The target is a putative ATP-dependent zinc protease domain-containing protein from Pseudomonadota.

Target sequence: MPARSDRLDRPLCTPGRPVADAPAKRIVGWREWVRFPELSDVMIKAKFDTGARTSALHAWDITPFEKAGEPWIAFQLHPLQRNDAERIDCQAPLHDRREVVNSGGGRELRYVILTTLRLGDAAWPIEVTLTNRDEMGFRLLVGRTAMHGRLVVDPDRSYVHGRRRKKKKKTRAAAALSRGDGGEAR

Starting minibinder sequence: QPWRERYTEEELARIGRAVVEAERSGDGEEVLRFFARRMRVPEDDEEAMREFKAALRAAYDASRRQ

This is the structural model for those sequences.
């Protein structure tokens, strides 16, 4: 992306210099801790993948139902791969339902929700496809539709917007078990 | 209001948190209207939107006192 800055007016080095008040896109690492505020208080680890168009969330017990005559979907989140003590029952309106043919020739329903993504101190609605497939250590893959107009991904950085906050310790033993990332077989 | 009966105080508080947090980044109106559409609050009715926003804020504030 070569710039034509050498064509700038001599007294001004950059004709059409951007206005300083324009909102800047937020820099993110290729992985971050995020939240879905109306679904859960817990953070999940997300991969930011510019090669993916839509976002995908790994969920369990994905079950459509009806609430007040409208389609809804229930599902369970497991925020940590190695620590199943946290299981979050979630419900959201069903935004879309798509039938696709998988690589094995079978039919598969894909359910889509709209939900608010929180990253650092920012929050905005995103489209998320629910999947029962593992994404290699990430519960959430954030795609381009969620990033559009808002984010720039820096592949050299991680957790720019903070790390998962520790749960309040209830006891020393419980805290050690819940920190399964560092110690116990759990 | 139909949404008052369909959502628990805790659910409203979580939605209120999402709106308040979005306000800090300049996205508050976008997120509020997203929930208004979901919860069938008429977006062109200024009083309904004001009441909706106030109810979400109140639920959020109540949840923070704990």
């Amino acid at each position: 992306m070569p710039a034509r800055s050498d064509r700038l007016d001599r007294p001004l080095c950059t004709p059409g210099r951007p206005v300083a008040d324009a909102p800047a896109k937020r820099i993110v690492g290729w992985r971050e801790w995020v939240r879905f505020p109306e679904l859960s208080d817990v953070m999940i680890k997300a991969k930011f993948d510019t090669g993916a168009r839509t976002s995908a969330l790994h969920a369990w017990d994905i079950t459509p139902f009806e609430k007040a005559g409208e389609p809804w979907i229930a599902f369970q989140l497991h925020p940590l791969q190695r620590n199943d003590a946290e299981r979050i029952d979630c419900q959201a309106p069903l935004h879309d339902r798509r039938e696709v043919v998988n690589s094995g020739g079978g039919r598969e329903l894909r359910y889509v929700i709209l939900t608010t993504l929180r990253l650092g101190d920012a929050a905005w609605p995103i489209e998320v496809t629910l999947t029962n497939r593992d994404e290699m250590g990430f519960r959430l893959l954030v795609g381009r539709t969620a990033m559009h107009g808002r984010l720039v991904v820096d592949p050299d950085r991680s957790y720019v917007h903070g790390r998962r906050r520790k749960k309040k310790k209830k006891t020393r033993a419980a805290a050690a078990l819940s920190r399964g990332d560092g110690g116990e077989a759990r | 209001q139909p949404w008052r009966e369909r959502y628990t105080e805790e659910e409203l508080a979580r939605i209120g948190r999402a709106v308040v947090e979005a306000e800090r980044s300049g996205d508050g109106e976008e997120v509020l209207r997203f929930f208004a559409r979901r919860m069938r609050v008429p977006e062109d009715d200024e009083e309904a939107m004001r009441e909706f926003k106030a109810a979400l804020r109140a639920a959020y504030d109540a949840s923070r006192r704990q």

All structures and binding outcomes described here are computational predictions, and none has been measured.

## Mutant 1: E30W+F34M

E30W+F34M alters helix 3 of the binder, where E30 forms a salt bridge with target R150, F34 rests on target L114, and both touch target P125. Predicted affinity is far lower, and the starting sequence remains the working design. No reliable pose emerges. Trading a charge pair for a bulky indole may be responsible, but this mutant cannot separate the two substitutions.

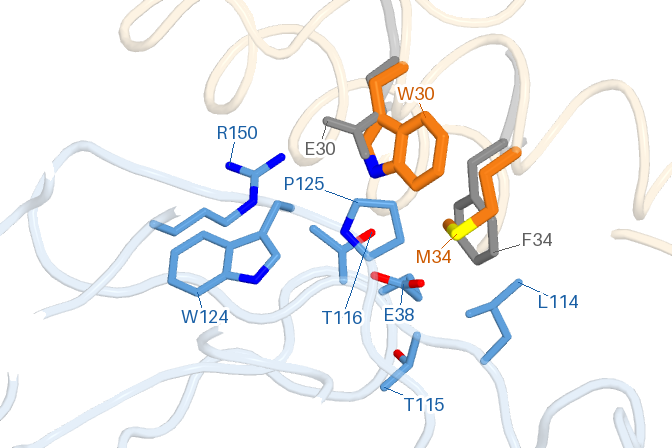
E30W and F34M near target L114, P125 and R150, with old side chains in gray, new ones in orange and target residues in blue. Here and below, any dashes link polar atoms that lie close in one sampled model; the text follows the consensus of the predictions, so the two can differ.

## Mutant 2: I15S+R38E

In I15S+R38E, the helix 2 isoleucine being replaced only grazes target E38, whereas the helix 3 arginine pairs with that glutamate, lies against target P93 and hydrogen-bonds to the backbone of target L114. The mutant is expected to be a much weaker binder and is discarded. Its placement is uncertain, although a carboxylate at binder position 38 would plausibly repel the target's glutamate.

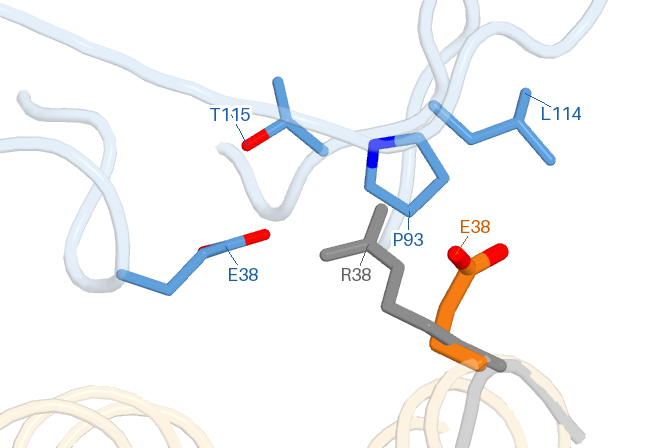
R38E overlaid on the earlier pose, beside target E38, P93 and L114.

## Mutant 3: A18G+A22L

A18G+A22L changes two helix 2 alanines: A18 sits against target P37 and T116, and A22 against target A123. Predicted affinity is essentially unchanged, so the working design stands. The binder shifts, with G18 making only faint contact and L22 reaching target T116, A123 and W124. Added packing on target K67 and P37 may offset losses elsewhere, including the salt bridge from binder E30 to target R150.

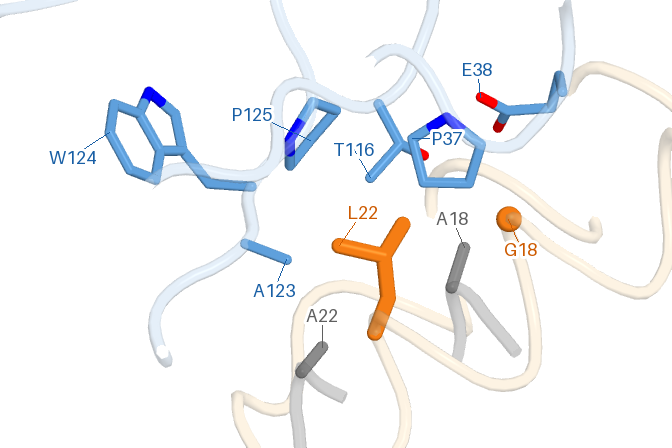
A18G and A22L with target P37, T116, A123 and W124.

## Mutant 4: D27K+R38H

D27K+R38H replaces two salt-bridging residues of helix 3, with D27 paired to target R150 and R38 to target E38. The combination is computed to be highly unfavorable and is not kept. No dependable complex is obtained. Lysine would face a like charge and histidine is mostly neutral, so both bridges are probably lost, though their shares of the damage are unknown.

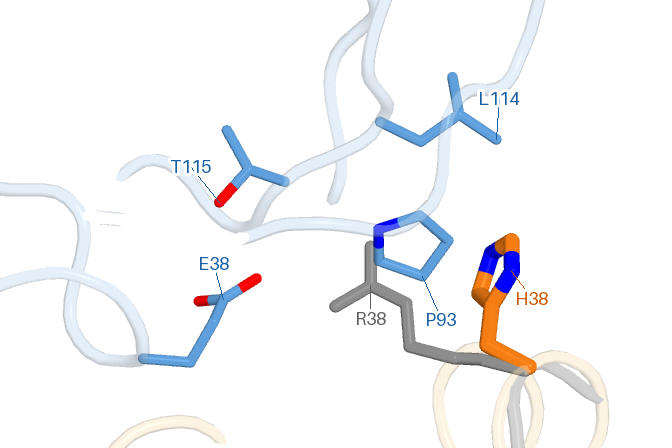
R38H overlaid on the earlier pose, near target E38, P93 and L114.

## Mutant 5: R14V+A18L

On helix 2, R14V+A18L shortens a residue that leans on target E38 and enlarges the alanine lying against target P37 and T116. This is expected to hurt binding severely, and both substitutions are dropped. The binder cannot be placed with confidence. Leucine may crowd a site that accommodates alanine or glycine, and removing the arginine may also contribute.

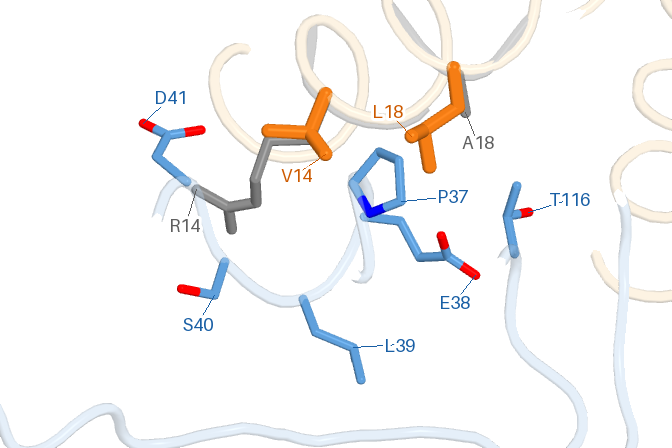
R14V and A18L superimposed on the earlier pose, with target P37, E38, D41 and T116.

## Mutant 6: R6M+D27L

R6M+D27L makes two charged positions hydrophobic: R6 in helix 1 brushes target K67 and A68, while D27 pairs with target R150. Predicted affinity is lower, leaving the working design as it is. M6 settles against target K67, A68 and E70 and makes a backbone hydrogen bond to K67, but L27 only skims target A123, W124 and R150. The lost salt bridge appears to outweigh the added packing.

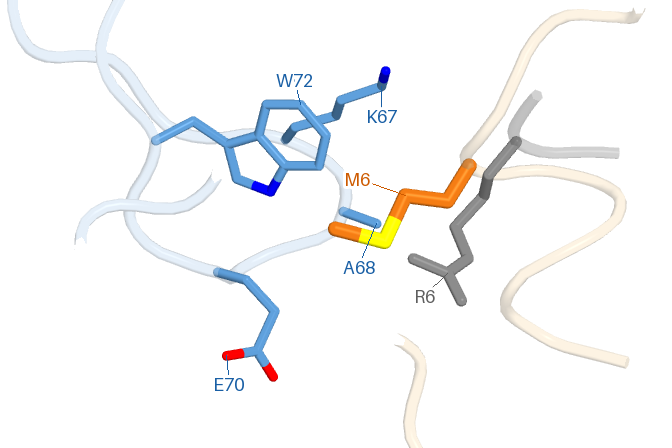
R6M beside target K67, A68, E70 and W72.

## Mutant 7: Y7L+E30K

Y7L+E30K replaces the loop tyrosine resting on target W72 and reverses the charge of the glutamate that contacts target P125 and R150. The mutant is expected to bind far more weakly and is set aside. There is no trustworthy pose to inspect. Repulsion between the lysine and target R150 is a reasonable explanation, perhaps compounded by loss of the aromatic contact.

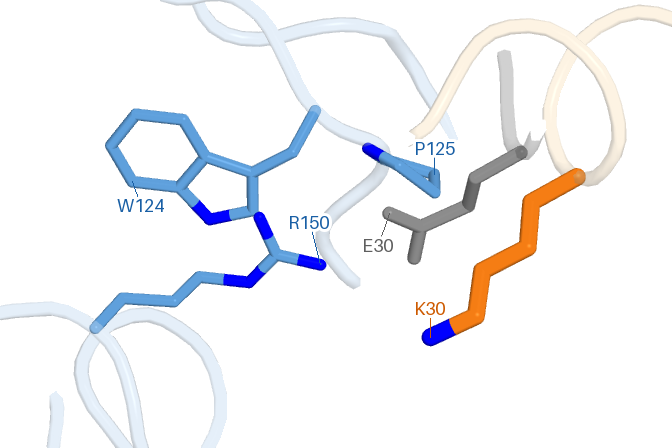
E30K with target W124, P125 and R150.

## Mutant 8: R24K+V31Y

R24K+V31Y involves two lightly engaged residues, R24 of helix 2 near target D121 and V31 of helix 3 near target T116, A123, W124 and P125. Predicted affinity falls sharply, and neither substitution is retained. The binding geometry is unresolved. Because lysine preserves the charge at position 24, the likelier cause is a tyrosine ring too large for the space around valine.

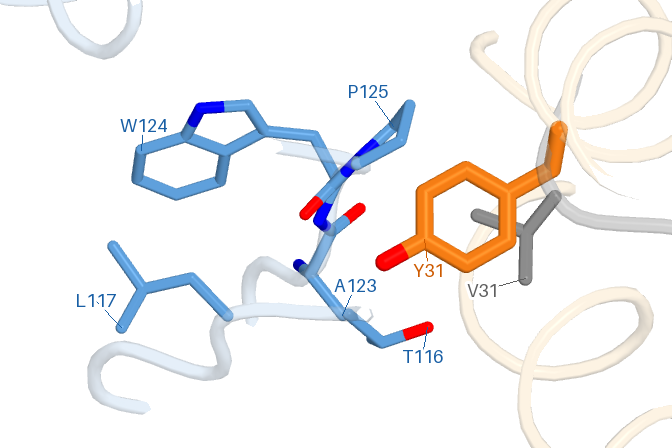
V31Y among target T116, A123, W124 and P125.

## Mutant 9: R17N+A22L

R17N+A22L alters helix 2, where R17 forms a salt bridge with target D41 and a hydrogen bond to the backbone of target P37, and A22 touches target A123. The pair is computed to be unfavorable and is rejected. N17 keeps only a glancing contact with P37, L22 still meets A123, and binder E30 loses its packing on target P125. The arginine's polar contacts seem to be given up with too little in return.

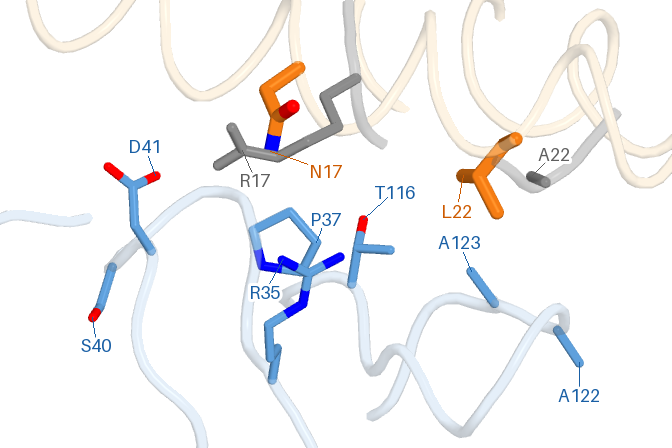
R17N and A22L near target P37, D41 and A123.

## Mutant 10: F34M+S63R

F34M+S63R exchanges the phenylalanine lying on target L114 and P125, along with a helix 4 serine that has no persistent target contact. Predicted affinity is higher, and this mutant becomes the working design. M34 keeps both contacts and adds target T115, while R63 remains unengaged. Binder V31 now packs against target P125, and binder R17 and E21 against target P37.

Flexible methionine may follow this surface better than a rigid ring, although an indirect effect of S63R cannot be excluded. The result also suggests that E30W is the main liability in mutant 1.

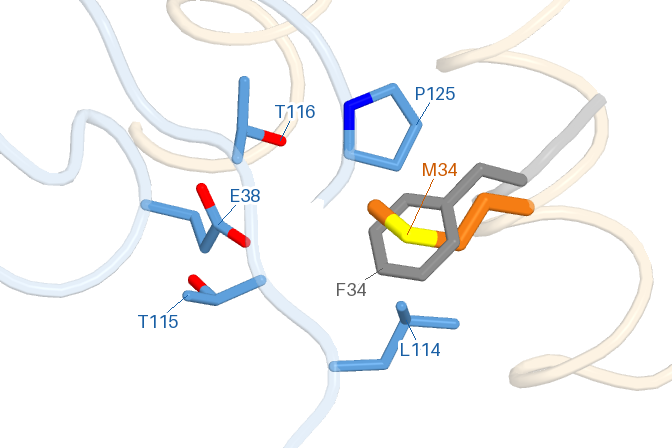
F34M with target L114, T115 and P125.

## Mutant 11: E11D+R24E

In helix 2, E11D+R24E shortens an acid paired with target K67 and reverses a positive charge lying close to target R118. The change is computed to be roughly neutral and is not carried forward. D11 preserves the salt bridge, while E24 hardly reaches R118. Any relief of repulsion may be balanced by lost contacts from binder R14 and R17 to target L39 and P37, respectively.

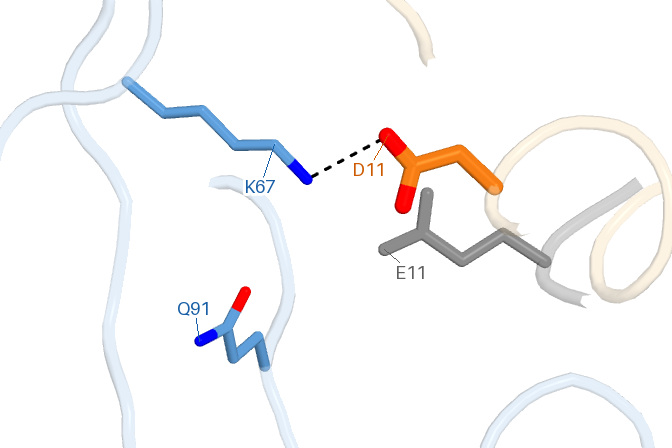
E11D beside target K67 and Q91.

## Mutant 12: R17Q+F35R

R17Q+F35R removes an arginine from helix 2 and adds one to helix 3. Binder R17 touches target P37 and pairs with target D41 but also lies near the target's own R35, while binder F35 rests on target E38. The mutant is expected to be a stronger binder and is adopted as the working design.

The new binder R35 forms a salt bridge with target E38, and Q17 makes only light contact. Binder R14 pairs with target D41 and moves its hydrogen bond from the backbone of target L39 to that of P37, while binder R38 loses its hydrogen bond to target L114. Better charge matching at both substituted sites probably explains the gain, and would supply compensation that mutant 9 lacks.

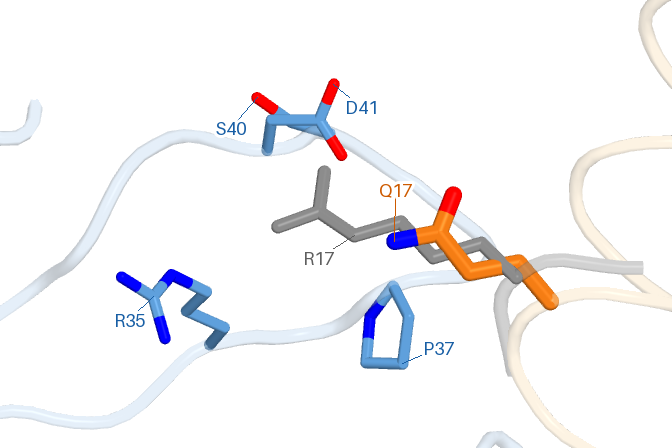
R17Q near target R35, P37, S40 and D41.

## Mutant 13: R14Y+S25N

R14Y+S25N replaces the helix 2 arginine that now engages target P37, E38, S40 and D41, together with a serine of the same helix that touches target A122. Predicted affinity is far lower, so the working design is unchanged. No credible pose is found. Tyrosine cannot reproduce the salt bridge to D41, and mutant 5 also fares badly without R14, but neither case isolates that position.

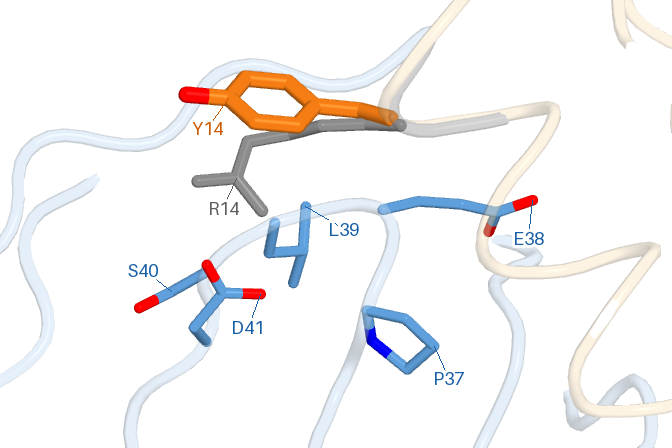
R14Y laid over the earlier pose, with target P37, E38, S40 and D41.

## Mutant 14: R38L

R38L is a single substitution in helix 3, at an arginine whose remaining contact is with target P93. It is expected to help binding greatly and joins the working design. L38 lies against both P93 and L114 of the target, and hydrogen bonds appear from the backbone of binder R6 to target K67 and from binder S25 to the backbone of target A123.

The gain belongs to this substitution alone, most likely because leucine suits a nonpolar patch better than a charged side chain does. With binder R35 now pairing with target E38, the original arginine may have become dispensable. The glutamate and histidine tried earlier are more polar than leucine, and lack that support.

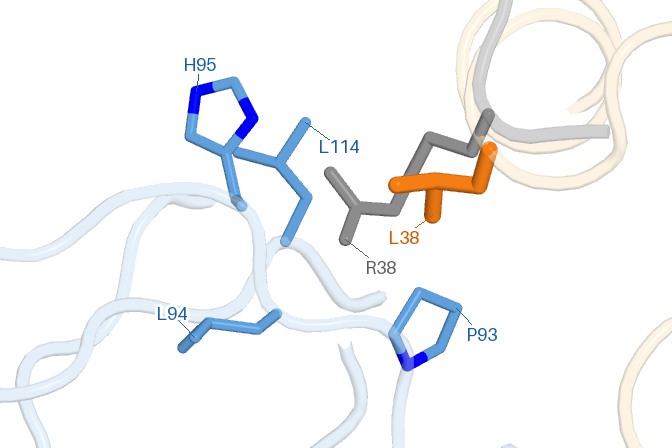
R38L beside target P93, L94, H95 and L114.

## Mutant 15: D27G+E30Q

D27G+E30Q neutralizes both helix 3 acids that pair with target R150; D27 also contacts target W124, and E30 target P125. The change is expected to hurt binding and is not adopted. Q30 stays against P125, but G27 merely grazes target A123, and both salt bridges disappear, as does the one from binder R14 to target D41. Packing alone seems insufficient to replace negative charge near R150.

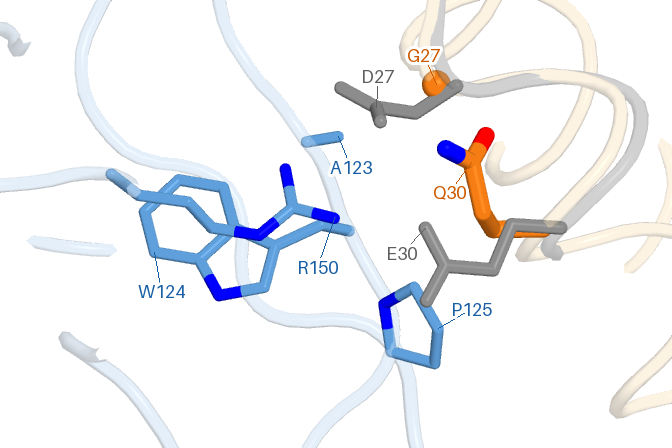
D27G and E30Q with target A123, W124, P125 and R150.

## The resulting design and the target's preferences

The best design is mutant 14, which carries R17Q+F34M+F35R+R38L+S63R. Its interface is modelled with confidence, and its predicted affinity is far higher than that of the starting minibinder.

Final sequence: QPWRERYTEEELARIGQAVVEAERSGDGEEVLRMRARLMRVPEDDEEAMREFKAALRAAYDARRRQ

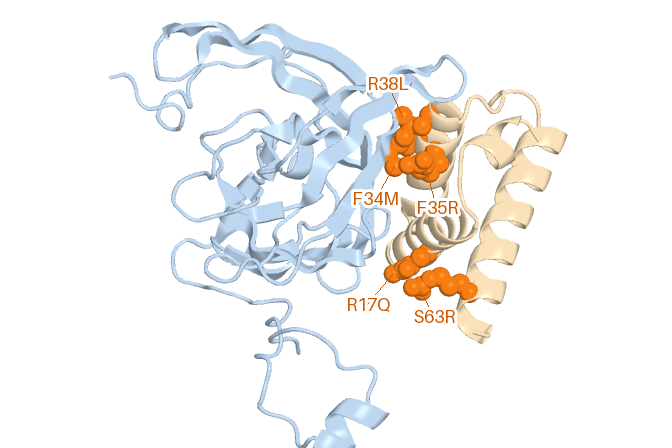
The final complex, with the target in pale blue, the binder in pale orange and side chains that differ from the start as orange spheres.

The predictions favor a binder whose helices 2 and 3 present modestly sized nonpolar side chains flanked by complementary charges. Leucine at binder position 38, against target P93 and L114, has the clearest support. Methionine at 34 and valine at 31 extend that surface to target P125, while small residues at 18, 22 and 25 fit against target P37, A123 and A122. The favored charges are acids at 27 and 30 for target R150, and arginines at 14 and 35 for target D41 and E38, an arrangement in which position 17 can be neutral. Binder Y7 covers target W72, and binder E21 and R40 pair with target R118 and E70, although these two bridges are untested.

The predictions argue against bulky residues at binder positions 18 and 31, removing or reversing the charges at 27 and 30, replacing R14, and placing an acid at 38. Each of these cautions rests on paired substitutions, and the most consistent are to keep arginine at 14 and negative charge facing target R150.